Side-chain replacements in a minibinder against an N-acetyltransferase

The target, an N-acetyltransferase or one domain of it, has the sequence MSEFPTLIGQRIKLRPLELSDASLLVEAAADGELWNLPFTVVPSAQTVNDYIQHALNGRQAGTILPFVTVDIESGEVIGCTRFWKIDMKNRKLEIGSTWLAARWQRTWANTEAKFLMLQYAFETLDCVRVQFTTDVINEKSRRAILRLGAKQEGIVRHERIMLDGRKRDSVRFSIIDDEWPEIRATLAALLAGRR

The starting design, a minibinder of 91 residues, has the sequence GKELAREVVKNLKEYIKTKNEEYLKEVLRAFGLPADEDAYEQIMQIRQIAHEFAAARKDGDTDEEDYKILASILEKLGYPYVLKILKESYK

Computed backbone of the complex, before any changes:
Amino acid sequence: MSEFPTLIGQRIKLRPLELSDASLLVEAAADGELWNLPFTVVPSAQTVNDYIQHALNGRQAGTILPFVTVDIESGEVIGCTRFWKIDMKNRKLEIGSTWLAARWQRTWANTEAKFLMLQYAFETLDCVRVQFTTDVINEKSRRAILRLGAKQEGIVRHERIMLDGRKRDSVRFSIIDDEWPEIRATLAALLAGRR
Amino acid sequence: GKELAREVVKNLKEYIKTKNEEYLKEVLRAFGLPADEDAYEQIMQIRQIAHEFAAARKDGDTDEEDYKILASILEKLGYPYVLKILKESYK
Repeated sequence: MSEFPTLIGQRIKLRPLELSDASLLVEAAADGELWNLPFTVVPSAQTVNDYIQHALNGRQAGTILPFVTVDIESGEVIGCTRFWKIDMKNRKLEIGSTWLAARWQRTWANTEAKFLMLQYAFETLDCVRVQFTTDVINEKSRRAILRLGAKQEGIVRHERIMLDGRKRDSVRFSIIDDEWPEIRATLAALLAGRR
Repeated sequence: GKELAREVVKNLKEYIKTKNEEYLKEVLRAFGLPADEDAYEQIMQIRQIAHEFAAARKDGDTDEEDYKILASILEKLGYPYVLKILKESYK
């Protein structure tokens, strides 16, 4: 892989996460105090430097491509997302660790971010598979993934025990290269209908 | 039986000193939990515990004082499973 890209949409861009983003991420996460949410790791002032360093270590190892999500009009950092579990020998990866400042969660921003990431994965990285994993009880995430056109592959029952003792069921989804052209057209039409 | 608490505290202190994530994974393993690449959320939860512990502890704290601080943090953050393991081991 050459340089880690910036993915530029019409209203948002996804650029490489940098250590200097620490205060901007805390500001974005403070909208909704997102570090208190279940299911998603979101940085707080106490944890943000370690959060970024973990992502940058994964970037150095070639297993994570961590982005910040930026509103182009304002220049505001509004969240994070990443490719991870990168396995280019088998031309597959996972999209995850996605969060947006609360006021952006009910907008088109998530859909455009996923469009940009899927387009890059299938059209530039030549992936044959993009996968998503979420907790079975995370209904919001499951619905968002299905709206992309992803197919549910199954539930991994009691995949792991969580620190609170809950036996987590994880649901797995995927999009494959054969499906991307139709999904691309659908997502592009949805984005064209938004302001 | 106080070996688990000492091991956990040792790894939390080493993480804070070095920022080497392998110490966070050792805490998960000490509790008998997976520390694989799918443990990202759990590793970040241990990271939060490490920061809370470092903020609360004092130089010269005894093992008993460290144990009480750790147990309080686990209770506050809502981790009753690992808290139970810690308490049962501490006897």

The site on the target includes a helical face bearing D50, Y51 and H54, a nearby loop containing V41, and strand and loop residues around R82 and K85. It extends to the segment from E159 to R168, where the nonpolar I161, M162 and L163 lie among charged neighbors.

In the starting design, binder Y15 and E21 hydrogen bond to target D50 and H54, respectively. The binder loop carrying D36 and D38 pairs with target R160 and K85. Binder helix 3 runs across the site, while binder residues 79 to 82 lie against the turn around target L163.

All structures and effects described here come from computer prediction rather than measurement. Each mutant is made from, and compared with, the working design, meaning the best sequence so far.

1. The triple mutant E37Y, D38S, E41D is predicted to bind far worse, and the starting design is kept. In that design, binder loop residue E37 only grazes target W84 and K85, while D38 forms a salt bridge with K85 despite lying near the like-charged E159. Binder E41, in helix 3, rests on target V41 and pairs with R168. The mutant has no reliable pose. Serine lacks the charge for one bridge and aspartate may be too short for the other, but the individual effects cannot be separated.

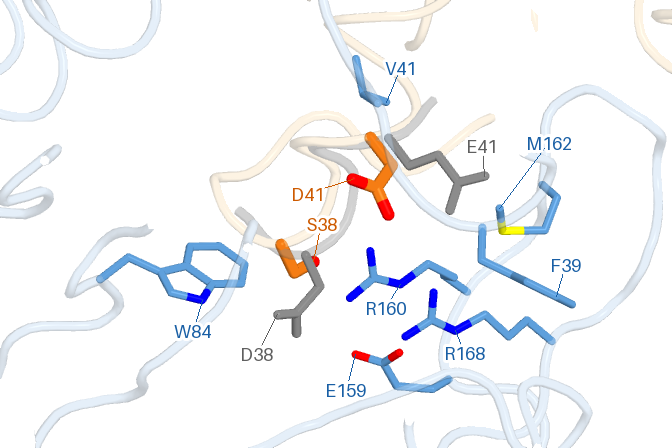
Binder replacements D38S and E41D near target V41, W84, E159, R160 and R168, with old side chains in gray, new ones in orange and target residues in blue. The close-ups each come from a single predicted structure, whose polar contacts are dashed; the text goes by what most predictions agree on, which may be fewer bonds.

2. The replacement E21Y, in binder helix 2, is expected to hurt and is not kept. Glutamate lies against target H54 and hydrogen bonds to it. Tyrosine still touches H54, and it also packs against target D50 and bonds to that residue's backbone. The bond to the histidine is gone, however, and the new contacts apparently do not make up for it.

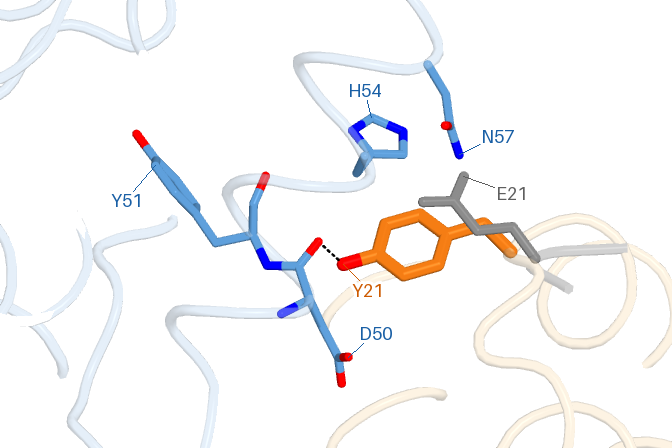
Binder E21Y with target D50, Y51, H54 and N57.

3. The mutant E21F underperforms in silico, so glutamate stays. Phenylalanine lies against target D50 and H54 as tyrosine does, but its side chain cannot hydrogen bond. Elsewhere, binder R47 gains a bond to the backbone of target Q46. Both rings give up the bond to H54, which suggests that a polar partner for this histidine is worth more than added packing.

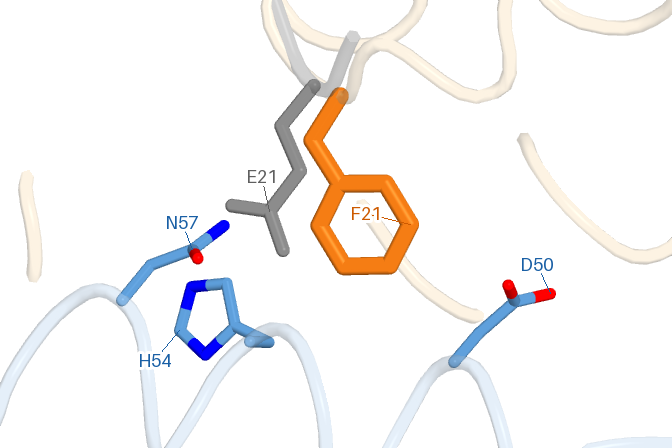
Binder E21F with target D50, H54 and N57.

4. Together, A39Q, E41Q and Y81F are computed to be highly unfavorable and are discarded. Binder loop residue A39 has only marginal contact with target R160, whereas E41 supplies the salt bridge to R168. Binder Y81, in helix 5, packs against target I161 and G165 and makes a backbone hydrogen bond with L163. The mutant cannot be placed with confidence. Neutralizing E41 is a plausible cause, although the larger side chain at 39 or the missing hydroxyl at 81 could also contribute.

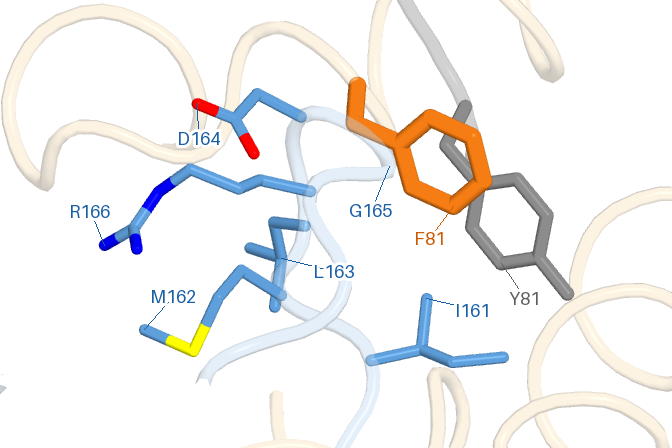
Binder Y81F, laid onto the working design's pose, beside target residues I161 to R166.

5. On its own, Y81I is predicted to be very harmful, and tyrosine is retained. No dependable pose emerges. Isoleucine is hydrophobic, but it is shorter than tyrosine and branches close to the backbone. It probably cannot cover target I161 and G165 as the flat ring does, and it may disturb the neighboring backbone bond to L163.

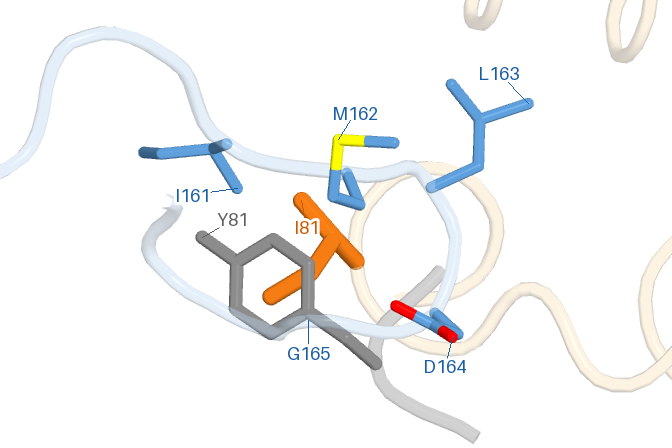
Binder Y81I beside target I161, M162, L163, D164 and G165.

6. The combination Y40F, R47Y, E52F, all in binder helix 3, is predicted to bind better and becomes the working design. Y40 packs against target V41 and H54, and F40 keeps these contacts while adding Y51 and R82. Without a hydroxyl to accommodate, the ring may settle more fully among them. At binder position 47, tyrosine preserves the packing of arginine against target D50 and extends it to T47. F52 just brushes target Q46, where E52 has no consistent contact. Positions 40 and 47 look the likelier sources of the gain, but none of the replacements is tested alone.

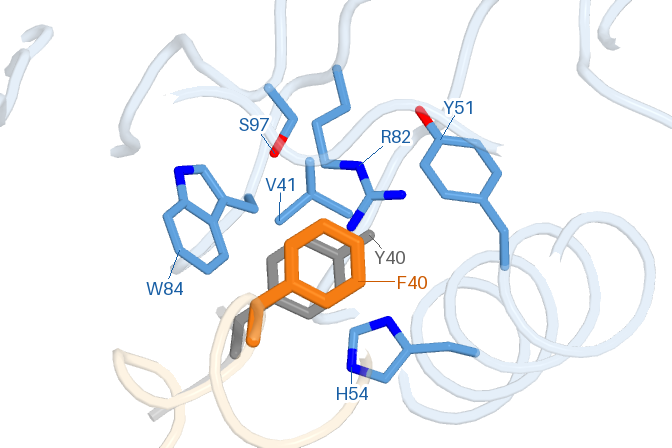
Binder Y40F among target V41, Y51, H54, R82, W84 and S97.

7. The replacement I46L, also in helix 3, outperforms the working design by a wide margin in silico and is carried forward. Isoleucine makes only glancing contact with target L163, and leucine has no persistent target contact, so direct interactions do not explain the gain. The changes appear elsewhere: binder K19 forms a salt bridge with target D50, binder D38 gains one with R160, and binder Y47 hydrogen bonds to H54, while binder M44 leaves H54. Leucine generally suits helices better than isoleucine does, and it may subtly adjust how the binder presents these residues.

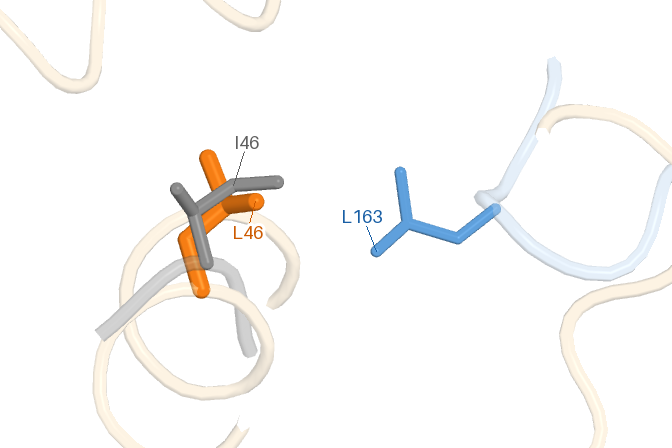
Binder I46L near target L163.

8. The mutant Q42K is expected to bind much more weakly and is set aside. In the working design, this helix 3 glutamine hydrogen bonds to the backbone of target I161 and lies against M162. With lysine, the prediction yields no trustworthy pose. An amide can both donate and accept hydrogen bonds, whereas lysine only donates. The replacement would also bring a positive charge to a nonpolar patch close to target R160.

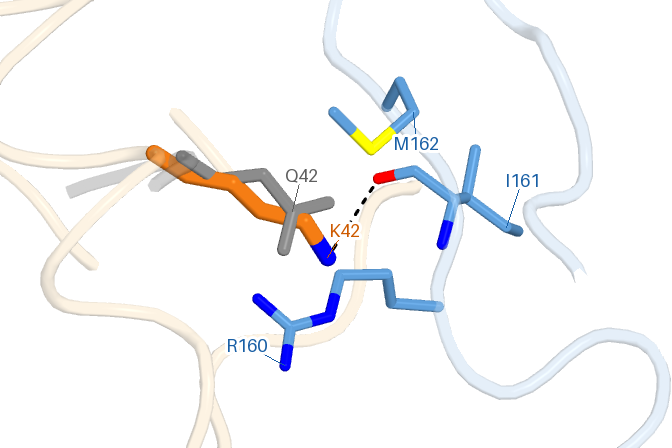
Binder Q42K with target R160, I161 and M162.

9. The replacement F40K is computed to be strongly unfavorable, and phenylalanine remains. The ring in the working design is surrounded by target V41, Y51, H54 and R82, while the mutant's placement is uncertain. Lysine lacks the broad face offered by phenylalanine or the original tyrosine, and its charge would probably be poorly tolerated beside R82.

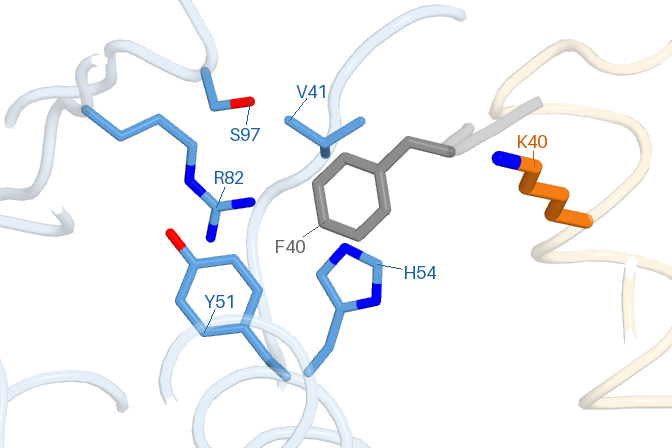
Binder F40K, laid onto the working design's pose, among target V41, Y51, H54, R82 and S97.

10. Y47K is expected to hurt considerably and is not adopted. Tyrosine packs against target T47 and D50 and hydrogen bonds to H54. Lysine keeps to D50, packing against it and bonding to its backbone, but forms no salt bridge. Binder Y15 and K19 also lose their polar links to D50, and binder E37 leaves target K85, although binder L46 now touches L163. The ring seems to support a wider network that a flexible cation does not maintain, even next to an acidic residue.

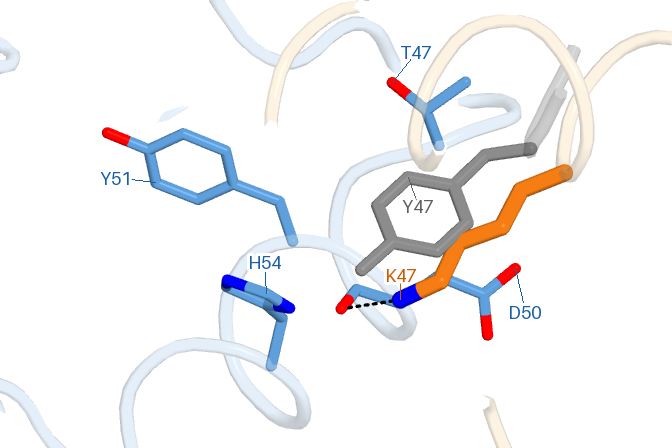
Binder Y47K with target T47, D50, Y51 and H54.

11. The replacement E37Q is predicted to be very harmful, leaving the working design unchanged. Binder E37 now rests against target K85, though without a salt bridge. Glutamine has nearly the same shape, yet no confident pose is found. The packing contact alone does not explain so large an effect. One possibility is that the binder's acidic loop needs its overall negative charge to complement target K85 and R160.

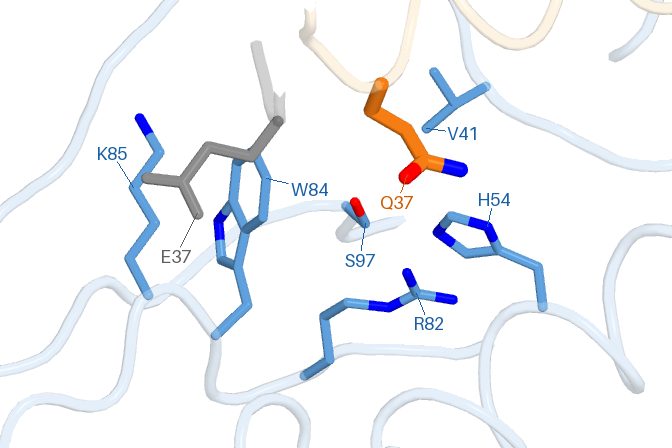
Binder E37Q, laid onto the working design's pose, near target R82, W84 and K85.

12. The triple mutant L33Y, E37I, F40G underperforms badly in silico and is dropped. Binder loop residue L33 packs against target I161, E37 against K85, and F40 against V41, Y51, H54 and R82. The mutant has no well-defined pose. Glycine removes the ring altogether and tends to destabilize helices, isoleucine removes the charge at 37, and tyrosine may crowd I161. Any of these could contribute.

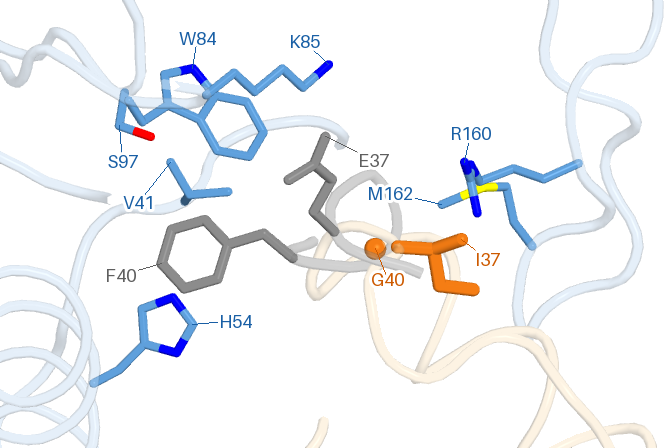
Binder F40G and E37I, laid onto the working design's pose, near target V41, H54, W84 and K85.

13. The mutant E41V is predicted to bind far worse, so E41 is kept. In the working design, it packs against target F39 and M162 and pairs with R168, although the acidic D135 is close by. Valine would relieve that repulsion but cannot make the salt bridge, and the mutant is not reliably placed. Both length and charge probably matter, which agrees with the mutants containing E41D and E41Q, though those carry other replacements too.

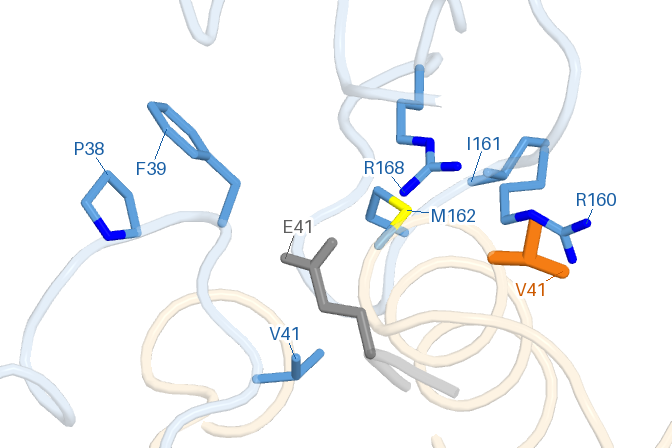
Binder E41V, laid onto the working design's pose, near target F39, V41, M162 and R168.

14. The replacement Q48E, in binder helix 3, is computed to be very unfavorable and is not retained. Glutamine only skims target T47, yet with glutamate there is no convincing pose. The contacts offer little explanation. Added negative charge may be unwelcome near the target helix that carries D50, but this is conjecture.

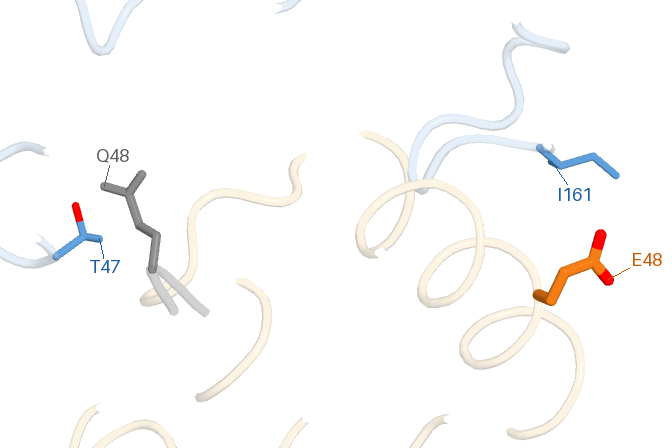
Binder Q48E, laid onto the working design's pose, with target T47 and I161.

15. F40E is expected to hurt severely, and the working design stands. Glutamate might in principle pair with target R82, but it gives up the ring's packing against V41, Y51 and H54, and its pose remains unresolved. Since lysine is also unfavorable here, the site appears to need an uncharged, aromatic surface more than a charge of either sign.

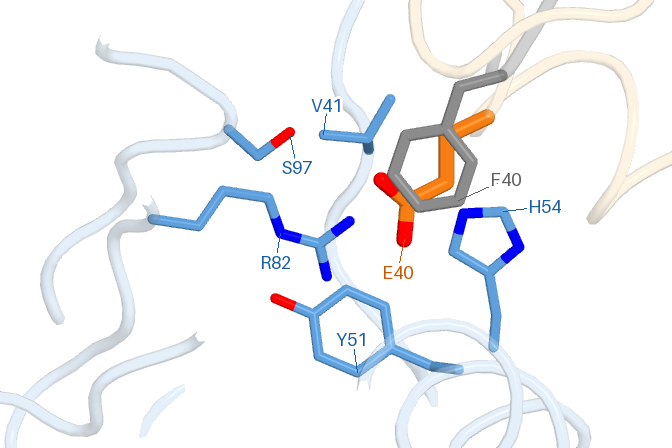
Binder F40E, laid onto the working design's pose, among target V41, Y51, H54, R82 and S97.

The best design overall is that of mutant 7, carrying Y40F, I46L, R47Y and E52F. It has a confidently modelled interface and is predicted to bind far better than the starting design.

Its sequence is GKELAREVVKNLKEYIKTKNEEYLKEVLRAFGLPADEDAFEQIMQLYQIAHFFAAARKDGDTDEEDYKILASILEKLGYPYVLKILKESYK

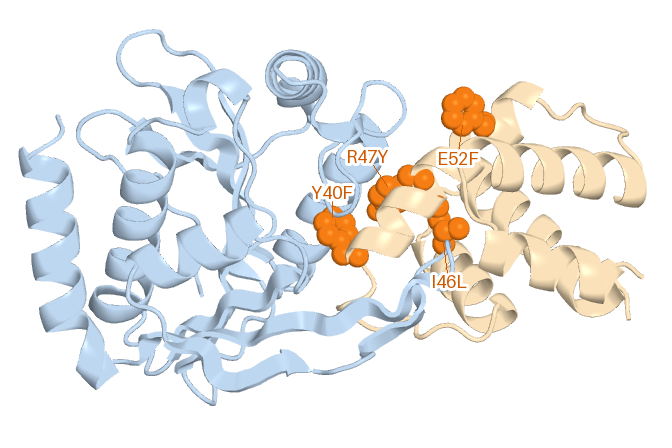
The whole final complex, with the target in pale blue, the binder in pale orange and side chains that differ from the start as orange spheres.

For this target, the predictions favor aromatic side chains at three binder positions: phenylalanine at 40 against target V41, Y51, H54 and R82, tyrosine at 47 along T47, D50 and H54, and tyrosine at 81 against I161, D164 and G165. Around these they favor specific polar partners, with binder E21 bonding to target H54, Q42 to the I161 backbone, and E41 pairing with R168. The modelled interface also uses binder Y15 and K19 at target D50, and the acidic loop from D36 to D38 facing K85 and R160. Leucine is preferred to isoleucine at binder position 46, apparently for indirect reasons.

The same predictions argue against a charge at binder position 40, lysine at 42 or 47, phenylalanine or tyrosine at 21, isoleucine at 81, and loss of the acid at 37 or 41. They also disfavor glutamate at 48, showing that even a residue with little target contact may not be free to vary.